A minibinder for ribonucleoside-diphosphate reductase

How do you cover an oily patch of protein without stranding the charges around it? That is the problem at this site on a ribonucleoside-diphosphate reductase from Pseudonocardiaceae, where leucines and phenylalanines lie beside arginines and glutamates. All the structures here are computed, and each change in binding is a model's estimate of interface quality rather than a measurement.

The target sequence is: MPQDVTDAAPVTPTRSRRRLPRVRSGYRLDVDIGGTEFGMTVNVDGDQRLGAVFLDHSKHGSFTHGLVATISELLSTALAYGMPVDEFVERFLHTRFDPCGLTSDPDIRWAASPMDYLARRIGKDFLPRQRQITLGITDANTAAVTA

Our 88-residue binder starts as: YKPAGKRVARVMKKILSETKGPKHRKKIREFIRAHEKAVNEGNFKEIALTLVEFLFFLYANGLMGNLPLMNRLLRNIKKLIRAMPADS

Here is the predicted structure of the unmutated complex.
Amino acid sequence: MPQDVTDAAPVTPTRSRRRLPRVRSGYRLDVDIGGTEFGMTVNVDGDQRLGAVFLDHSKHGSFTHGLVATISELLSTALAYGMPVDEFVERFLHTRFDPCGLTSDPDIRWAASPMDYLARRIGKDFLPRQRQITLGITDANTAAVTA
Amino acid sequence: YKPAGKRVARVMKKILSETKGPKHRKKIREFIRAHEKAVNEGNFKEIALTLVEFLFFLYANGLMGNLPLMNRLLRNIKKLIRAMPADS
């Protein structure tokens, strides 16, 4: 039976900013979405809960790079103030903007945007399977986006 | 943090004043209202999420053409983040 080892909805009061531990753990992946490569860095806390997310894109110009950095900072801020993973996924799943299309992630073959991809990746890695099914981010059943 | 939140709201309102499409204008007003509500309530999680969604809305709809105004938006967002209370 699958074991849910990650708390999917750490409800922390919004008035307190949660800090990451001194020693940071997590993962980094590179993914191609619709022909554009992104780097995604995920940090977890000592309980393996989602602590910070960074998205980077080295191929864009200086403004686009600054935009992505600001988004990453905002997302990490929301996590620090207790954003539940469910809320993150619900807000960004199915968002549509370029680049979109096929991805190099075998578990998420299609994404409507880089944020849709990020929501799906985070949902798969941090939510219980029942919540993934409810949200529609199960492995092989990611719906293809038709033009 | 509230003064920094109000400065971000002012930039959002400037963006609204430069936006012509009625559907886009309606969405921007909704973002402004949500941002002002979250700032007033001290809901820092909601402030951050609303601004992420706003940035993606602008990007996805081609509304980031005024680069000086967009850079002003990003600067004020960073100032707002820095003004939020630290964990204690």
């Amino acid at each position: 039976m699958p074991q849910d080892v990650t708390d999917a909805a750490p409800v922390t009061p919004t008035r307190s900013r949660r800090r990451l531990p001194r020693v940071r753990s997590g993962y980094r992946l590179d993914v191609d979405i619709g022909g554009t490569e992104f780097g995604m860095t995920v940090n977890v806390d000592g309980d393996q809960r989602l602590g910070a997310v960074f998205l980077d894109h080295s191929k864009h110009g200086s403004f686009t790079h600054g935009l992505v950095a600001t988004i990453s900072e905002l997302l990490s801020t929301a996590l620090a103030y207790g954003m539940p993973v469910d809320e993150f996924v619900e807000r960004f799943l199915h968002t549509r903007f370029d680049p979109c299309g096929l991805t190099s992630d075998p578990d998420i073959r299609w994404a409507a945007s880089p944020m849709d991809y990020l929501a799906r990746r985070i949902g798969k890695d941090f939510l219980p399977r029942q919540r993934q099914i409810t949200l529609g981010i199960t492995d092989a059943n990611t719906a293809a986006v038709t033009a | 943090y509230k003064p920094a939140g109000k400065r971000v709201a002012r930039v959002m309102k400037k963006i609204l004043s430069e936006t012509k499409g009625p559907k886009h204008r309606k969405k921007i007003r909704e973002f402004i209202r949500a941002h002002e509500k979250a700032v007033n309530e001290g809901n820092f999680k909601e402030i951050a999420l609303t601004l992420v969604e706003f940035l993606f809305f602008l990007y996805a709809n081609g509304l980031m053409g005024n680069l000086p105004l967009m850079n002003r938006l990003l600067r004020n967002i960073k100032k707002l983040i820095r003004a939020m209370p630290a964990d204690s």

The binder uses its third and fourth helices to cover a hydrophobic stretch that includes target Phe63, Leu67, Leu74 and Phe92. Each candidate is compared with the parent sequence, meaning the best design so far.

We begin with L55R, which is predicted to impair binding. Binder Leu55, in the third helix, rests on target Leu67; arginine meets Thr70 instead, and two other binder residues lose touch with target Phe63. A charge probably suits this greasy spot poorly.

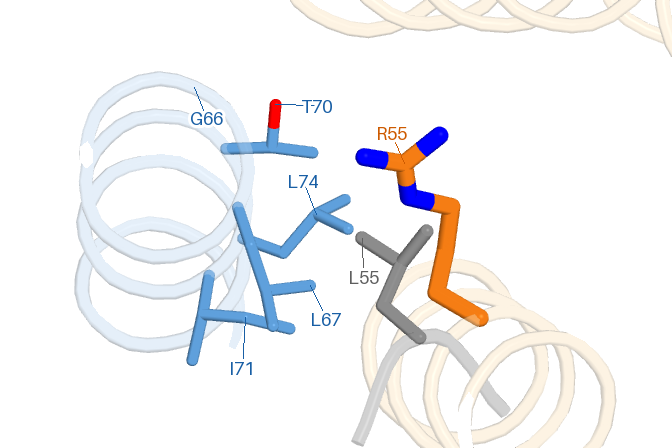
L55R near target Leu67 and Thr70, with the old side chain gray, the new one orange and target residues blue. Throughout, dashed lines are the polar contacts of just the one model drawn; a bond that most other predictions lack is treated as absent in the text.

With A48E and D87Y together, the modelled interface deteriorates sharply. Binder Ala48 fits against target Leu74, Thr77 and Ala78, and glutamate brings a charge among those same neighbors. Tyr87, near the binder's tail, reaches target Tyr81, but the binder shifts and two contacts with target Ala78 disappear. Either replacement could be responsible.

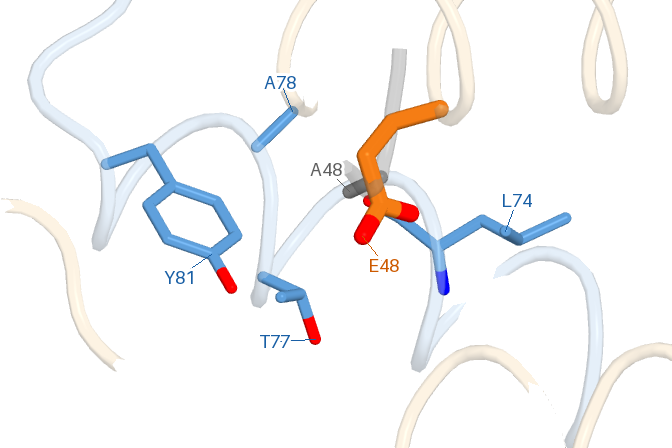
A48E with target Leu74, Thr77, Ala78 and Tyr81.

The pair E46K and K78A leaves predicted binding about the same. Binder Glu46 gives up a salt bridge to target Arg91 but also escapes the like charge of Glu87, so the effects may cancel. Binder Lys78 only grazes the target to begin with.

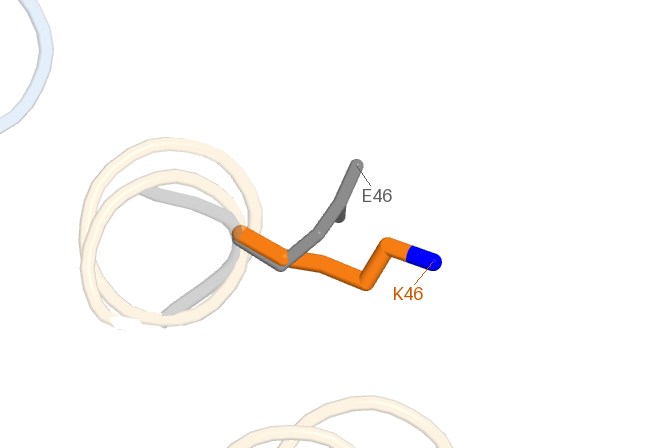
E46K, with the old binder overlaid on the new pose and no target residue close enough to draw.

Combining L67I with K78A also makes little predicted difference. At binder position 67, in the fourth helix, isoleucine covers target Phe63 as leucine does, preserving a hydrophobic contact.

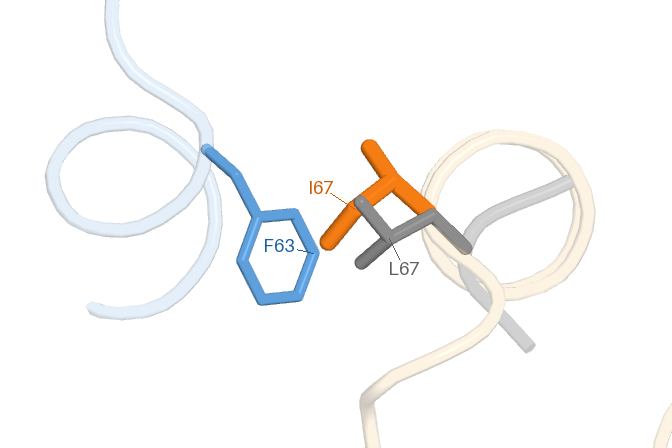
L67I beside target Phe63.

A candidate carrying A48E and L67Y is expected to be a much weaker binder. The tyrosine still meets target Phe63, but the same two contacts with target Ala78 vanish. Glu48 is common to both large setbacks, which suggests this pocket needs something small and uncharged, though the replacement is never tested alone.

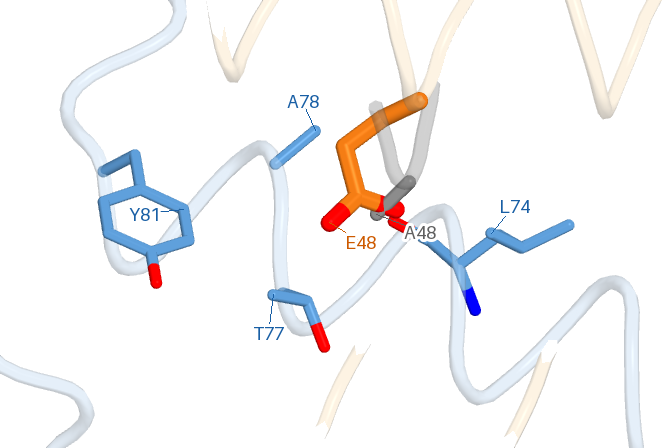
A48E amid target Leu74, Thr77, Ala78 and Tyr81.

Next, V52Y with M84F is predicted to diminish binding. Binder Val52 nestles among target Leu74, Leu75 and Phe92. Tyrosine keeps only Leu75 of these, reaching toward Ile71, Met115 and Leu118 as the binder shifts. Binder Phe84 retains methionine's partners, so crowding at position 52 is the likelier cause.

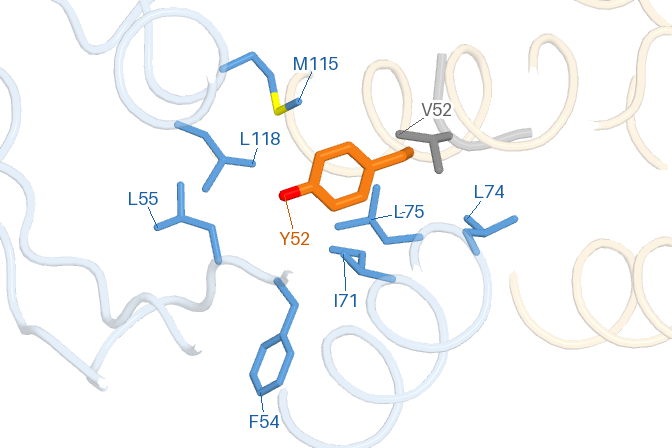
V52Y with target Ile71, Leu74, Leu75, Met115 and Leu118.

Under K78R, the modelled interface holds steady. Either side chain offers a positive charge that merely brushes target Thr70 and Glu73.

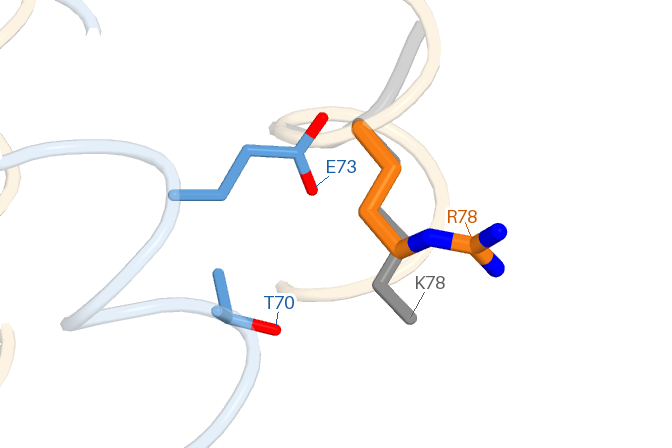
K78R near target Thr70 and Glu73.

Now take K2R with P85K, a pairing predicted to improve binding. Binder position 2 has no lasting target contact either way. Lys85, late in the fourth helix, lies against target Arg17 despite their like charges. Proline's backbone hydrogen bond to target Tyr81 gives way to bonds from binder Met84 and Ser88, while binder Asp87 gains a salt bridge to target Arg15. Removing proline may let the tail settle, although neither replacement is isolated. Both enter the parent sequence.

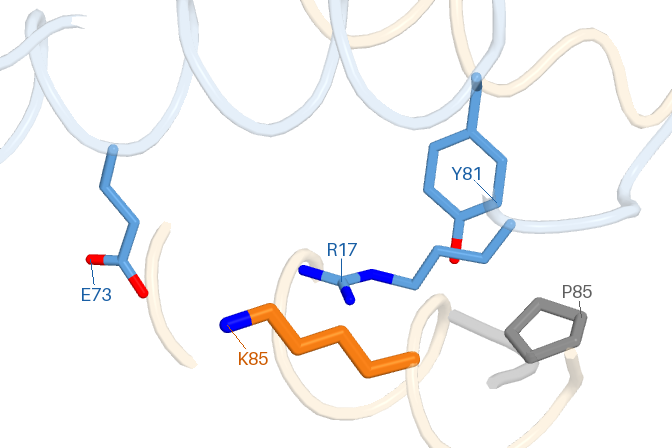
P85K near target Arg17, Glu73 and Tyr81, with the old binder overlaid on the new pose.

Adding E41Q and E53M has no appreciable effect on predicted binding. Binder position 41 hardly reaches the target. At binder position 53, methionine loses the salt bridge to target Arg91 but lies against Phe92, perhaps a fair exchange.

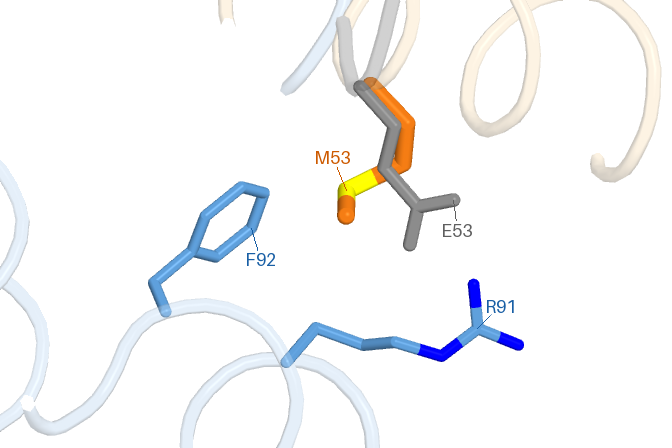
E53M beside target Arg91 and Phe92.

F56Q is predicted to boost binding. Binder Phe56, in the third helix, touches target Ile71, Phe97 and Met115; glutamine keeps the last two and trades Ile71 for Phe92. Elsewhere, binder Tyr59 gains target Leu67, and binder Lys78 forms a salt bridge with target Glu73. Why should a polar residue help here? The contacts do not settle it, but a slimmer, flexible side chain may let the helices seat better. Gln56 is carried forward.

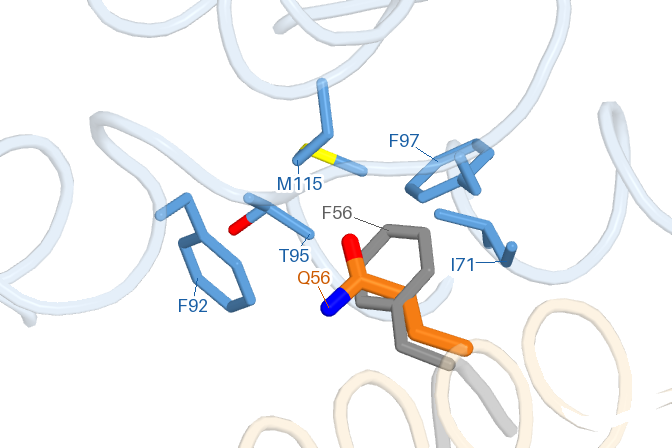
F56Q among target Ile71, Phe92, Phe97 and Met115.

With L49A and I77T, the modelled interface improves. Binder Leu49 spans target Ala78, Met83, Arg91 and Phe92, whereas alanine touches only Arg91, against which binder Glu53 now also packs. Binder Thr77 keeps isoleucine's partners, target Thr70 and Leu74. Losing contacts does not explain a gain; relief of crowding is one possibility. The pair joins the parent sequence, and the credit cannot be divided.

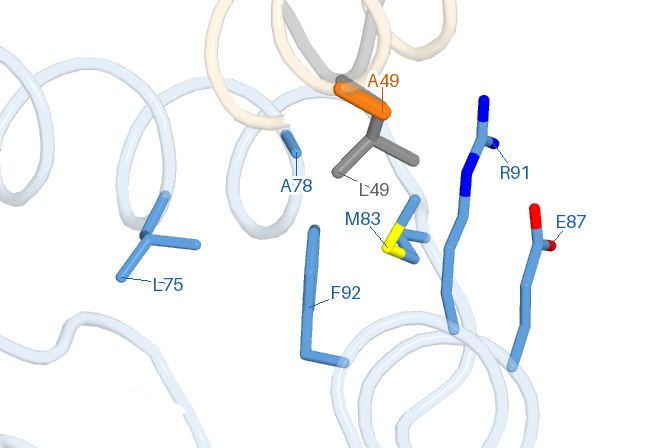
L49A with target Ala78, Met83, Arg91 and Phe92.

M70L is expected to bind about as well as the parent sequence. Both hydrophobic side chains reach target Phe63 from the fourth helix.

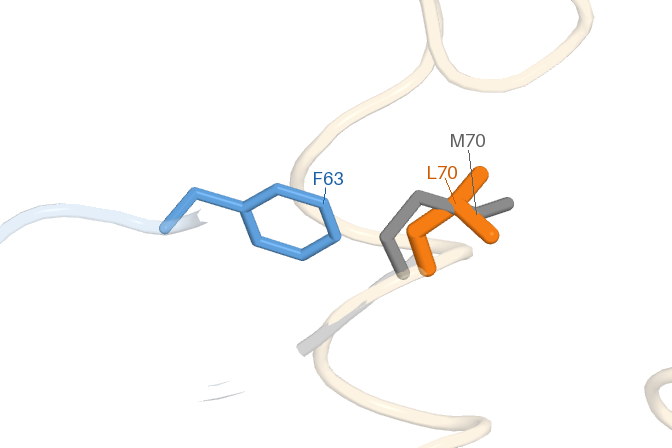
M70L beside target Phe63.

For R2L with K45Y, predicted binding is essentially unchanged. Binder position 2 stays off the interface. Binder Lys45 touches target Tyr81 and Met83 and forms a salt bridge with Glu87. Tyrosine substitutes a hydrogen bond and spreads over more of the target, including Pro13 and Pro84, yet the wider footprint brings no evident advantage.

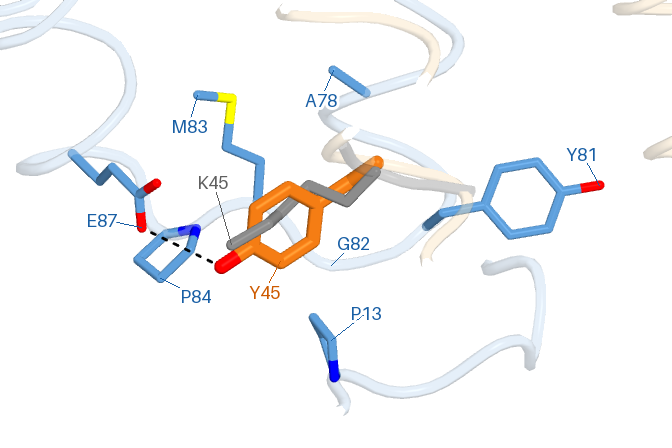
K45Y with target Pro13, Tyr81, Met83, Pro84 and Glu87.

The candidate with K45Q and K85R is likewise neutral in the model. Binder Gln45 trades the salt bridge for a hydrogen bond to the backbone of target Tyr81, while binder Arg85 leans on target Arg17 just as lysine does.

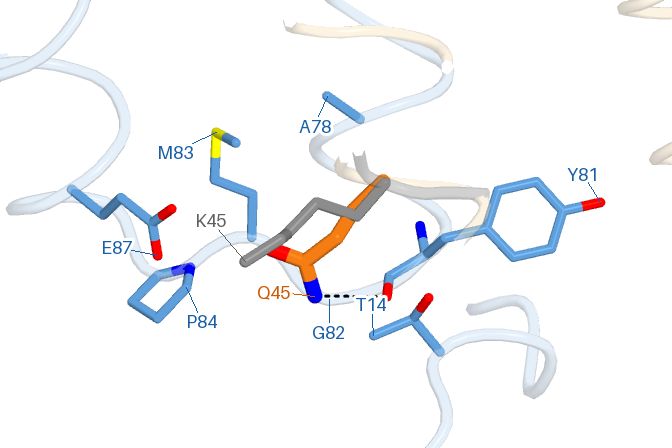
K45Q near target Ala78, Tyr81, Met83 and Glu87.

V52Y on its own is predicted to impair binding severely. This time tyrosine keeps valine's neighbors, target Leu74, Leu75 and Phe92, while binder Glu53 stops packing against target Arg91. Here the loss belongs to one replacement, and the likely reason is a ring too large for the pocket.

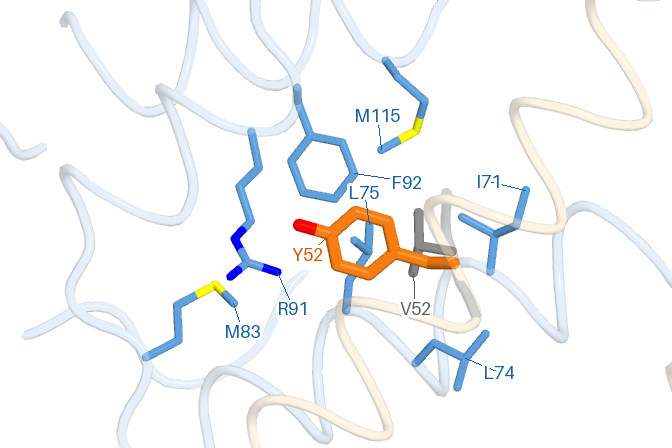
V52Y among target Leu74, Leu75, Arg91 and Phe92.

M70S with K78E leaves the modelled interface on a par with the parent sequence. Binder Ser70 still touches target Phe63, now joined by binder Asn71. Binder Glu78 hydrogen-bonds to target Thr70 but sits near the like charge of Glu73, and binder Tyr59 loses its bond to the backbone of target Asp98. Gains and losses may offset each other.

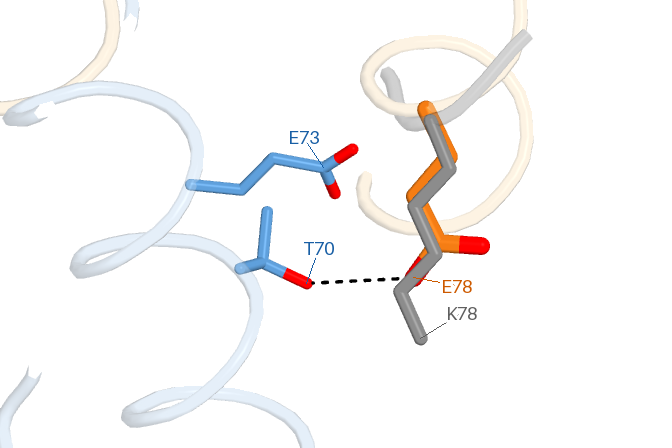
K78E near target Thr70 and Glu73.

The best design overall therefore carries K2R, L49A, F56Q, I77T and P85K, and is expected to be a much stronger binder than the starting design.

Its sequence is: YRPAGKRVARVMKKILSETKGPKHRKKIREFIRAHEKAVNEGNFKEIAATLVEFLQFLYANGLMGNLPLMNRLLRNTKKLIRAMKADS

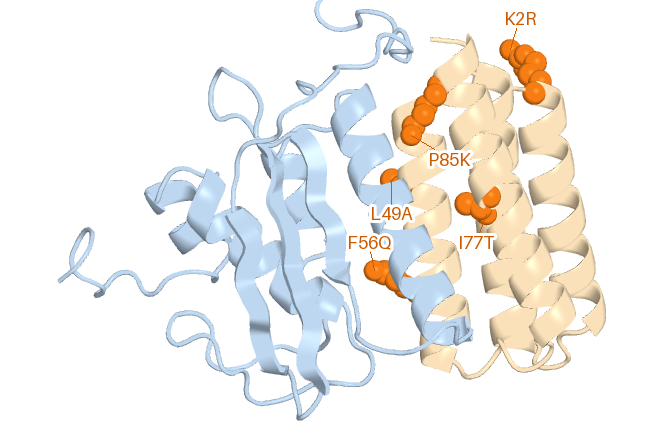
The final complex, with the target pale blue, the binder pale orange and side chains that differ from the start as orange spheres.

So what does this target want? The predictions favor a compact nonpolar core on the binder's third helix: Ala48 and Val52 around target Leu74, and Leu55 against target Leu67. They favor glutamine over phenylalanine at binder position 56, beside target Phe97, and the smaller pair Ala49 and Thr77. Along the fourth helix, binder Leu67, Met70 and Leu74 cover target Phe63, with some latitude at 67 and 70. A tail with lysine or arginine in place of Pro85 also fares well, and in the best design the tail makes polar contacts with target Arg15 and Tyr81.

At the rim, binder positions 45, 46, 53 and 78 appear tolerant, and no single salt bridge tested looks essential. What the predictions discourage is disturbing the core, with tyrosine at binder position 52, arginine at 55 and, probably, glutamate at 48.